# Antibody variants against a DUF721 domain-containing protein

The surface this antibody Fv covers on its target, a DUF721 domain-containing protein from the Cyanobacteriota/Melainabacteria group, is mostly helical. It mixes aromatic and aliphatic side chains with polar and charged ones, and a strand adds further charges at one edge.

Target sequence: MAEKLGNILDGLNYGIGQTIKVCEQLNLWAGINDDRVKKNTEAVSIRKKVLIVLTSSSAWAQELTFLKVELIKKFNALARCEAIVDIKFSPKLVGDRHA

Starting binder: VH: EVQLVQSGAEVKKPGASVKVSCKASGYTFDDYVIHWVRQAPGQGLEWIGYIFPYLGMLTYARKFQGRVTMTADTSTSTVYMELSSLRSEDTAVYYCARFPDGRSLGFRYWGQGTLVTVSS VL: DVQVTQSPSSLSASVGDRVTITCRSSQSLRDSDGINFLSWYLHKPGKAPQLLIYEASNLASGVPDRFSGSGSGTDFTLTISSLQPEDFATYYCQQTGHSSVTFGQGTKVEIK

Structure prediction before any mutation:
């Protein structure tokens, strides 16, 4: 009983620690963009080293996709490690509830 | 309907500059990057760079760094590409181009082209 | 820098022939979703280039289905299943997968 509870608590602590680490890395997105990019984008998660960024329009999603290799370099430079290997830009219009 | 209409043909001497315009219509000018591409006689297509009008963000291909300047005028929905220190090998047709809507990164929309001739 | 090389540089063909053009990139053009940032164009003298294929295999709007694209990563192919008189032109592949644009050197398809 006590050993199983300890294992469950360790799993919860691990999950919380990963969430805090991801939140810290998400904040780096704001550090690589000018104010106009920040107004039109929101970094929302990192999954399997892929940064997920919502955009204000499909045009923004497309144009930032062209720029993503440079944005990956800048993001990882601020992280001082290979924090991400790709970025997915998805517009947050009504029709974009999932990608 | 998306249209990109360019300025007319130009004849220049070596060492001069040329400024080609590309007037956009049929879409929200600020939302899209405009690319410039050229083709010299008997040569393939060559990318020069891009400008994102809303941000003033731009990148030039390494070959053109230091000689090309791109600007945008939102009030007239017009992009300009200026190439300086012209040489005979800069003789080419110059195109502006834009990606389509969606996730495609192919140039769906092209200007009609502007012939620039550099001769002594 | 990403280099893109086409083969052949030119070919002669008759109406009705099957034509195959290849394109090789020095770096992978495939992203984490499996999207290949490779496009194909048709170009005739005096006209702007025409987009034929985007994302390696997707037919652009208004392009006849005799055109098809295939490949992934670094190796790509454009196929014209039955060449028509209007298909005699120069064809270019183009990469857009590294925040840059590179065109292949072109393949001229001439009438035999």
């Amino acid at each position: 009983m006590a050993e199983k509870l300890g294992n469950i608590l360790d799993g919860l602590n691990y999950g919380i620690g990963q969430t805090i680490k991801v939140c810290e890395q998400l904040n780096l997105w704001a550090g690589i963009n000018d104010d106009r990019v920040k107004k039109n984008t929101e970094a929302v998660s990192i999954r399997k080293k892929v940064l997920i960024v919502l955009t204000s329009s499909s045009a923004w999603a497309q144009e930032l996709t062209f720029l993503k290799v440079e944005l990956i370099k800048k993001f990882n430079a601020l992280a001082r490690c290979e924090a991400i290997v790709d970025i997915k830009f998805s517009p947050k219009l009504v029709g974009d509830r999932h990608a | 309907e998306v249209q990109l209409v360019q300025s007319g043909a130009e004849v220049k001497k070596p060492g001069a500059s040329v400024k080609v315009s590309c007037k956009a219509s049929g879409y929200t000018f600020d939302d899209y990057v405009i690319h410039w591409v050229r083709q010299a006689p008997g040569q393939g297509l060559e990318w020069i760079g891009y400008i994102f009008p809303y941000l003033g963000m731009l990148t030039y291909a390494r070959k053109f760094q230091g000689r090309v300047t791109m600007t945008a005028d939102t009030s007239t929905s017009t992009v300009y590409m200026e190439l300086s220190s012209l040489r005979s090998e800069d003789t080419a047709v110059y195109y502006c181009a834009r990606f389509p809507d969606g996730r495609s990164l192919g140039f769906r929309y092209w200007g009609q082209g502007t012939l620039v001739t550099v001769s002594s | 820098d990403v280099q893109v090389t086409q083969s052949p540089s030119s070919l002669s063909a008759s109406v009705g022939d099957r034509v195959t053009i290849t394109c090789r990139s020095s770096q992978s053009l495939r992203d984490s979703d499996g999207i290949n940032f490779l496009s194909w164009y048709l170009h005739k003298p005096g006209k702007a280039p025409q987009l034929l294929i985007y994302e390696a295999s997707n037919l652009a709007s208004g392009v006849p289905d005799r055109f098809s694209g295939s490949g992934s990563g670094t190796d790509f192919t454009l196929t014209i299943s039955s060449l028509q008189p209007e298909d005699f032109a120069t064809y270019y592949c183009q990469q857009t997968g590294h925040s840059s644009v590179t065109f292949g050197q072109g393949t001229k398809v001439e009438i035999k």

Every structure and every effect on binding described here is computed, and none is measured. Binder residues carry H: for the heavy chain or L: for the light chain, while target residues have no prefix. Numbering runs sequentially along each chain and follows no antibody scheme.

At the start, CDR-H2 lies against R36 and W60, the CDR-H3 backbone meets Q62, both chains surround F66, and CDR-L1 reaches K68, D86 and K88. Each mutant is built on and compared with the incumbent, the best design so far.

## L:D31R

The L:D31R mutant's predicted affinity sinks far below the incumbent's. In CDR-L1, L:D31 forms a salt bridge with K68 while sitting near the similarly charged D86. With arginine, the complex cannot be placed reliably, so there are no new contacts to interpret. A long, positive side chain beside K68 is a plausible cause. The starting design remains the incumbent.

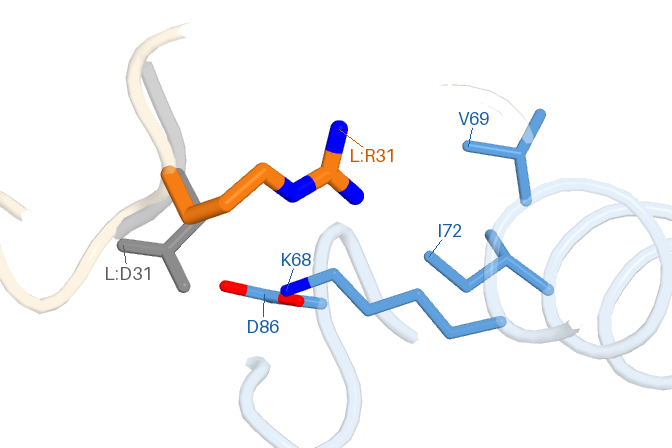
L:D31R laid onto the earlier design's pose, with the old side chain in gray, the new one in orange, and target residues K68, V69, I72 and D86 in blue. Each close-up shows one of several predicted models, with close polar atoms joined by dashes; the text goes by what most predictions agree on, which may be fewer bonds.

## L:H98F

Mutant L:H98F has a computed affinity similar to the incumbent's. Histidine and phenylalanine alike only graze V69, which suggests that a more hydrophobic ring has little to bury here. Elsewhere, L:F37 gains contact with K68, while H:P100 and H:G102 lose their backbone hydrogen bonds to Q62. The edit is not kept.

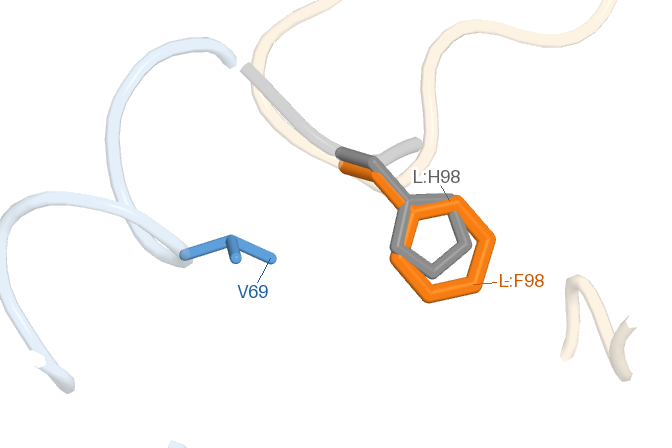
L:H98F with target residue V69.

## H:V33G

Relative to the incumbent, H:V33G is predicted to make a better binder. The CDR-H1 valine rests against E63, whereas glycine offers that residue a backbone hydrogen bond. H:Y50 also gains a hydrogen bond to E63, although H:G102 loses its bond to Q62. Removing the branched side chain probably lets the carboxylate trade a nonpolar neighbor for polar partners. This mutant becomes the incumbent.

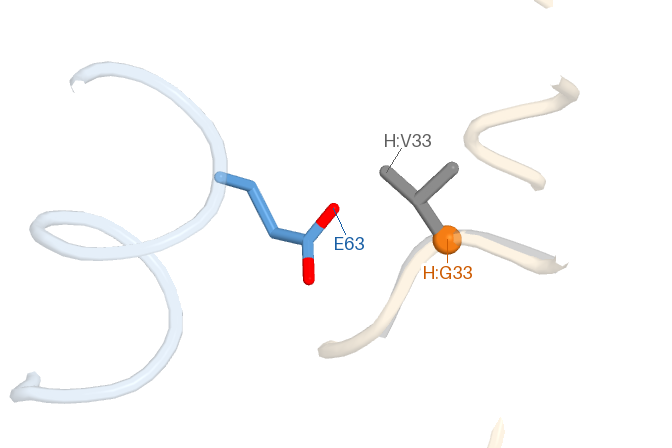
H:V33G with target residue E63.

## H:L105D

H:L105D is modelled as unfavorable for binding. The CDR-H3 leucine lies across Q62, T65 and F66, but aspartate holds no lasting contact. The binder shifts, gaining a salt bridge from H:D31 to R36 and losing the one from L:D31 to K68. A short, charged side chain seems a poor substitute for hydrophobic cover beside F66, and leucine stays.

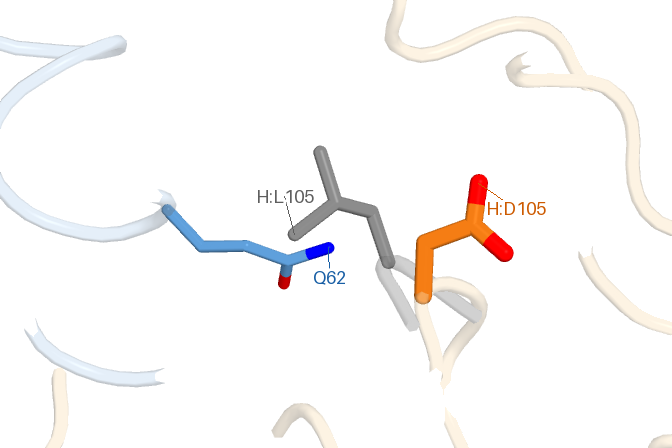
H:L105D with target residue Q62, the old binder laid onto the new pose.

## H:G102Q

For this binder, H:G102Q is expected to hinder binding. The CDR-H3 glycine only brushes S58 and Q62, while glutamine reaches R97. The binder moves, however, and both the H:L105 contact with F66 and the L:D31 salt bridge with K68 disappear. The loop may be unable to fit this side chain without disturbing more useful contacts. Glycine stays.

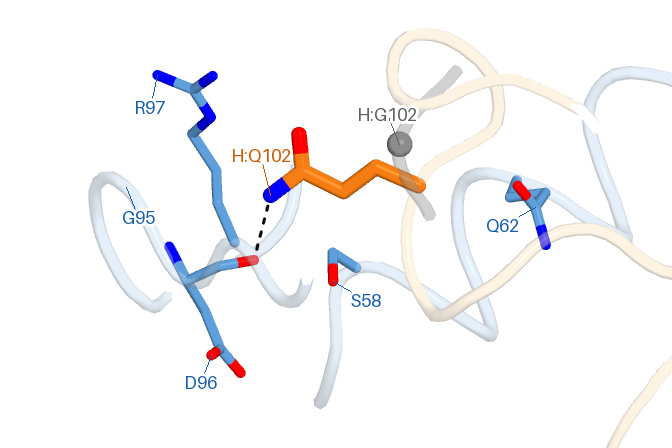
H:G102Q with target residues S58, Q62, G95, D96 and R97.

## H:P100R

The H:P100R mutant's predicted affinity rises above the incumbent's. Both proline and arginine hydrogen-bond to Q62 through the backbone at this CDR-H3 position, and no new salt bridge appears. The contacts do not explain the gain, though release from proline's backbone constraint is one possibility. The edit joins H:V33G in the incumbent.

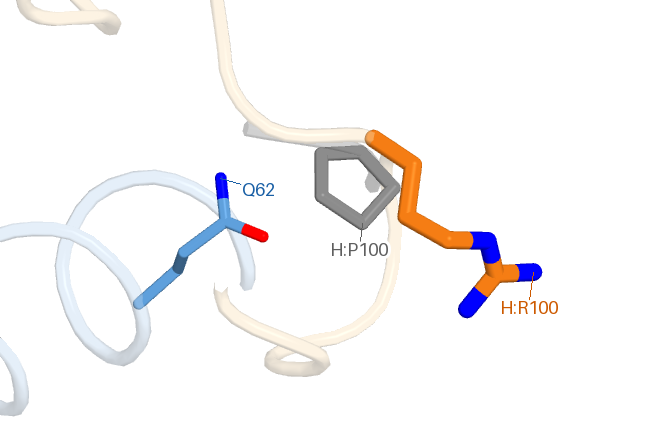
H:P100R with target residue Q62.

## H:D31W

Mutant H:D31W is computed to bind about as well as the incumbent. This CDR-H1 position leans on A59 with either side chain. The large indole finds no additional partner, so its extra surface apparently goes unused. Aspartate stays.

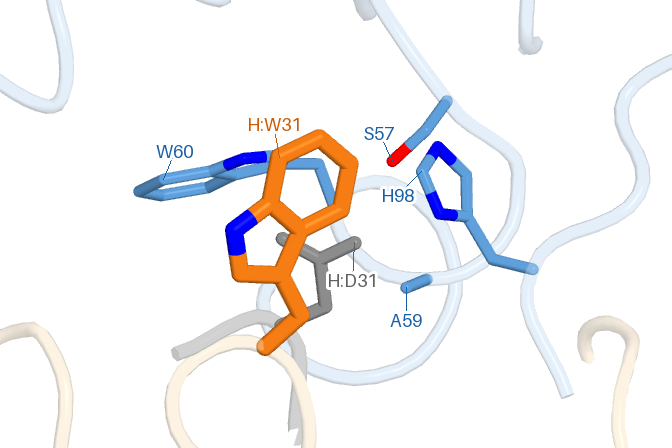
H:D31W with target residues S57, A59, W60 and H98.

## L:S99I

Relative to the incumbent, L:S99I makes a far poorer binder in the prediction. The CDR-L3 serine hydrogen-bonds to the backbone of F66, K68 and V69 and touches L67. Isoleucine replaces all of this with a contact to E70. A small hydroxyl can satisfy exposed backbone groups, which a branched hydrocarbon cannot, and that likely accounts for the drop. The edit is discarded.

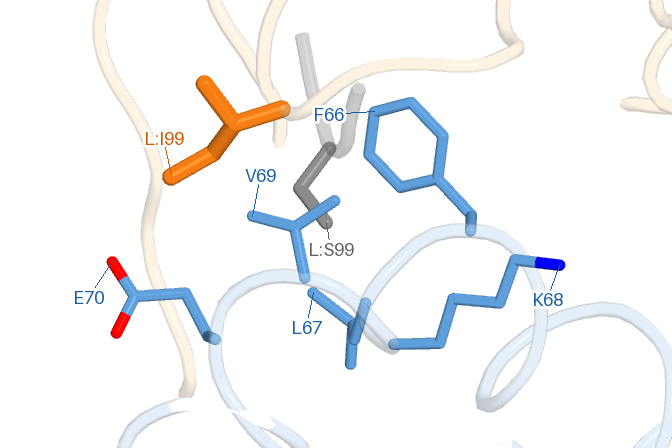
L:S99I with target residues F66 through E70.

## L:D31S

L:D31S is predicted to be roughly neutral for binding. Serine only skims K68, so the aspartate's salt bridge goes, as does the one from L:D33 to K88. Relief of the repulsion near D86 may offset these losses. This suggests that the earlier arginine suffers from its own charge or bulk more than from the missing aspartate. The incumbent is unchanged.

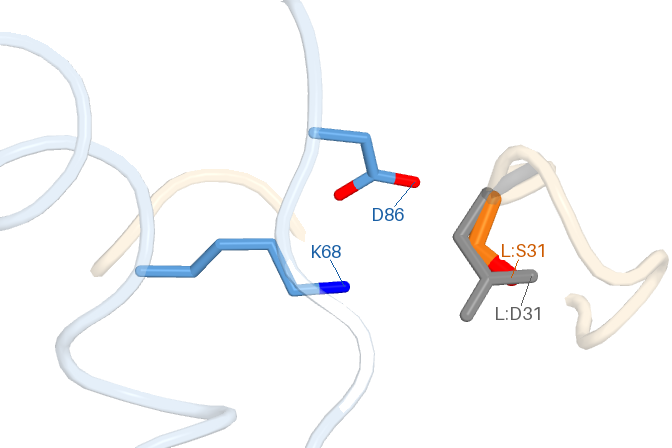
L:D31S with target residues K68 and D86.

## H:F99R

For this binder, H:F99R severely hinders modelled binding. The CDR-H3 phenylalanine sits against Q62 and F66, whereas arginine pairs with E63 in a shifted pose. H:Y54 loses its hold on R36 and W60, and H:R100 loses its backbone bond to Q62. The new salt bridge apparently cannot make up for the aromatic packing and the arrangement it supports. Phenylalanine stays.

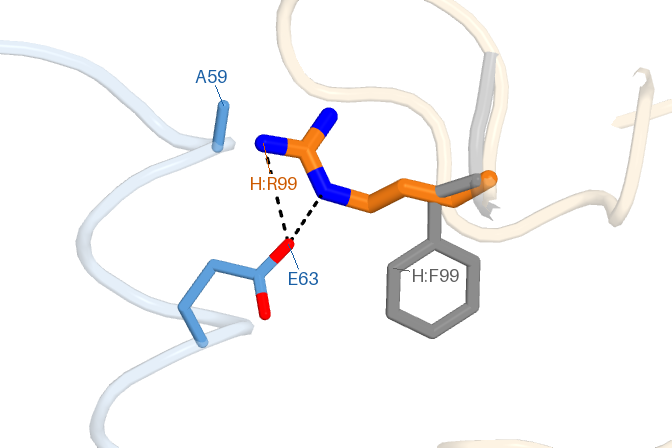
H:F99R with target residues A59 and E63, the old binder laid onto the new pose.

## H:Y50R

The H:Y50R mutant's predicted affinity stays about level with the incumbent's. The CDR-H2 tyrosine hydrogen-bonds to E63 and lies against F66 and L67. Arginine makes a salt bridge with E63 and still touches F66, but both this position and H:M57 lose L67. The charge pairing may balance the reduced hydrophobic contact. The edit is not carried forward.

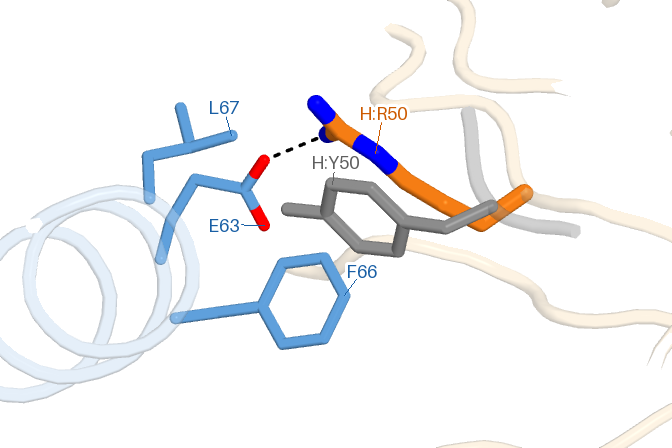
H:Y50R with target residues E63, F66 and L67.

## H:S104G

Mutant H:S104G has a higher computed affinity than the incumbent. The CDR-H3 serine hardly reaches Q62, while glycine forms a backbone hydrogen bond to it. Framework residue H:W47 now meets F66 and H:M57 meets E70, though H:L55 leaves V37. Glycine's conformational freedom probably lets the loop turn its backbone toward Q62. The edit joins H:V33G and H:P100R in the incumbent.

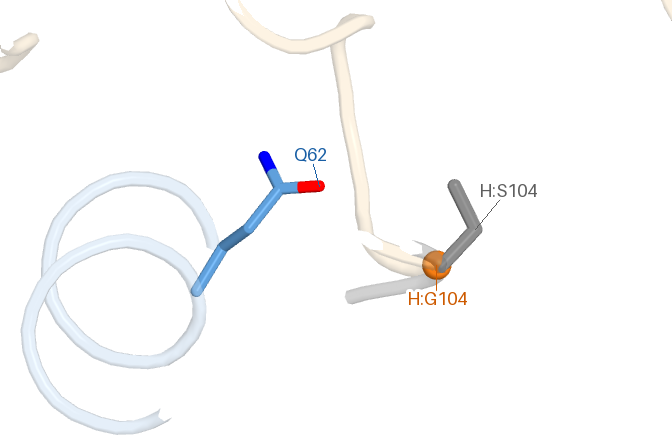
H:S104G with target residue Q62.

## H:F99Y

Relative to the incumbent, H:F99Y is expected to give a poorer binder. Phenylalanine here contacts Q62, E63 and F66, and tyrosine keeps Q62 and F66. The binder repositions, bringing H:Y54 to D34 but separating H:D31 from W60 and H:Y32 from A59. Together with the arginine result, this suggests a snug site with little tolerance for added length or polarity. The edit is dropped.

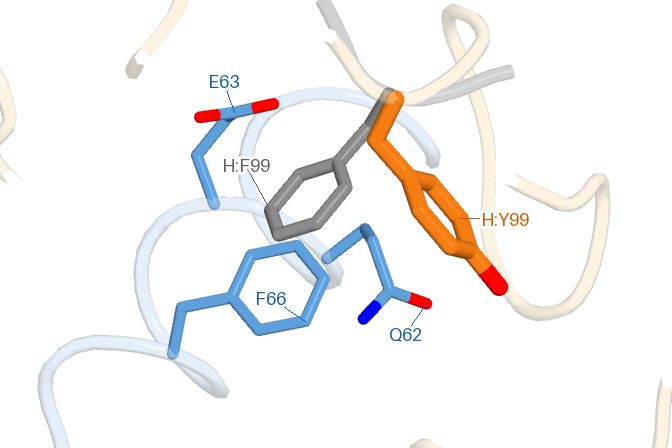
H:F99Y with target residues Q62, E63 and F66.

## H:Y50F

H:Y50F is computed to be strongly unfavorable for binding. The ring still lies against F66 and L67, but the hydrogen bond to E63 goes with the hydroxyl. L:S99 also loses its bond to the K68 backbone. Since arginine is tolerated here and phenylalanine is not, the likely requirement is a polar partner for E63. Tyrosine stays.

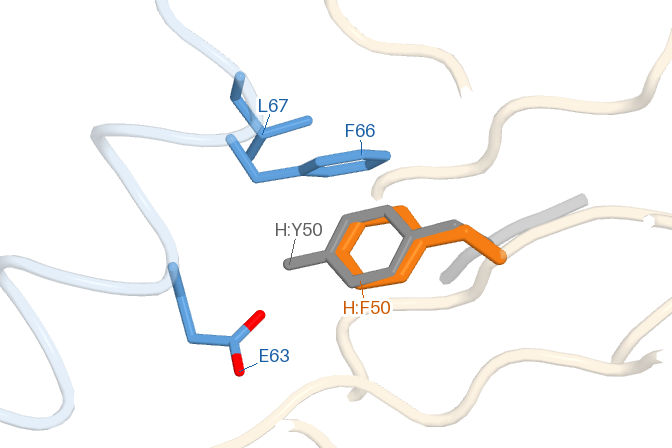
H:Y50F with target residues E63, F66 and L67.

## H:H35V

For this binder, H:H35V is predicted to hinder binding. The CDR-H1 histidine touches F66, while valine makes no persistent target contact. H:R100 gains contacts with A59 and E63, but H:D31 loses W60 and H:Y32 loses A59. Valine is probably too short to line the pocket around F66, and the edit is not kept.

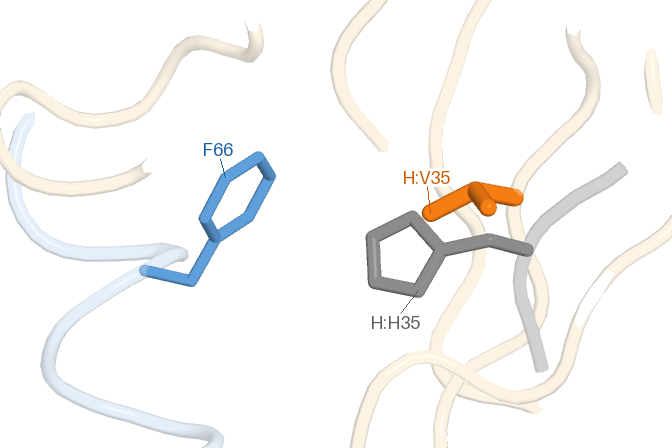
H:H35V with target residue F66.

## H:L58R

The H:L58R mutant's modelled affinity falls far below the incumbent's. The CDR-H2 leucine has only a glancing contact with E70, and arginine finds no stable partner. Elsewhere, H:D31 parts from W60 and H:F99 from E63. The position's own contacts do not explain so large a loss, which may reflect a change in loop shape. Leucine stays.

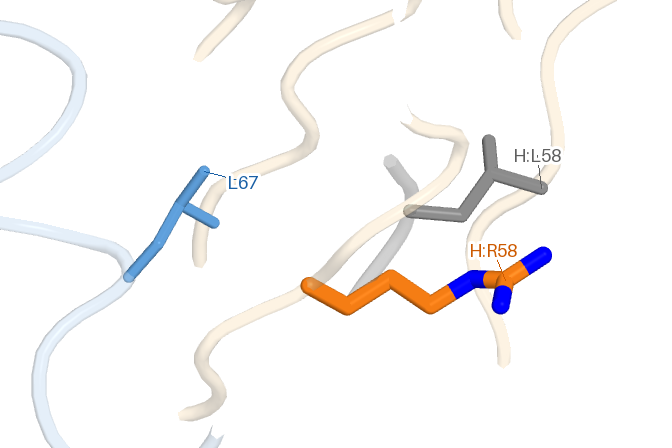
H:L58R with target residue L67.

## H:D101R

Mutant H:D101R has a much lower predicted affinity than the incumbent. The CDR-H3 aspartate has no sustained target contact, and arginine merely grazes A99. H:W47 loses F66 and H:D31 loses W60. Direct contacts again leave the size of the drop unexplained, though reversing the charge next to H:R100 could unsettle the loop. The edit is discarded.

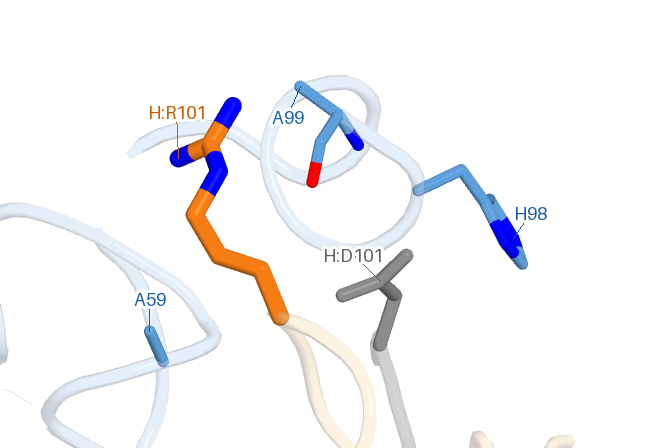
H:D101R with target residues A59, H98 and A99.

## The final design and what the target wants

The best design overall carries H:V33G, H:P100R and H:S104G. It is predicted to bind far better than the start, and its interface is modelled with confidence.

Final binder: VH: EVQLVQSGAEVKKPGASVKVSCKASGYTFDDYGIHWVRQAPGQGLEWIGYIFPYLGMLTYARKFQGRVTMTADTSTSTVYMELSSLRSEDTAVYYCARFRDGRGLGFRYWGQGTLVTVSS VL: DVQVTQSPSSLSASVGDRVTITCRSSQSLRDSDGINFLSWYLHKPGKAPQLLIYEASNLASGVPDRFSGSGSGTDFTLTISSLQPEDFATYYCQQTGHSSVTFGQGTKVEIK

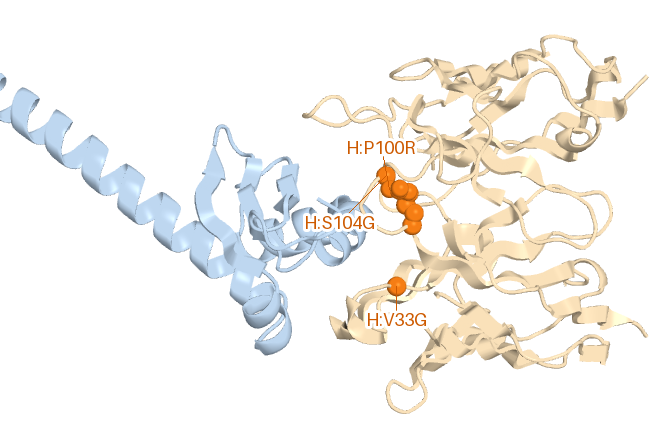
The whole final complex, with the target in pale blue, the binder in pale orange, and side chains that differ from the start as orange spheres.

The predictions favor a close-fitting, largely hydrophobic enclosure for F66, with phenylalanine at H:99, leucine at H:105 and histidine at H:35. Beside it, they favor well-placed polar partners: a side chain at H:50 that can bond to E63, either tyrosine or arginine, and a small hydroxyl at L:99 for the target backbone around F66 to V69.

Glycine is favored at H:33, H:102 and H:104, where the binder's backbone bonds to E63 or Q62. Arginine is preferred to proline at H:100 for reasons the contacts leave open. The tested swaps at H:31 and L:98 change little, as does serine at L:31.

The predictions argue against arginine at L:31, against stripping the hydrogen-bonding group from H:50 or L:99, and against trading hydrophobic contact at H:99 or H:105 for charge. They also favor keeping H:L58 and H:D101, where arginine is very costly even though the original residues scarcely meet the target.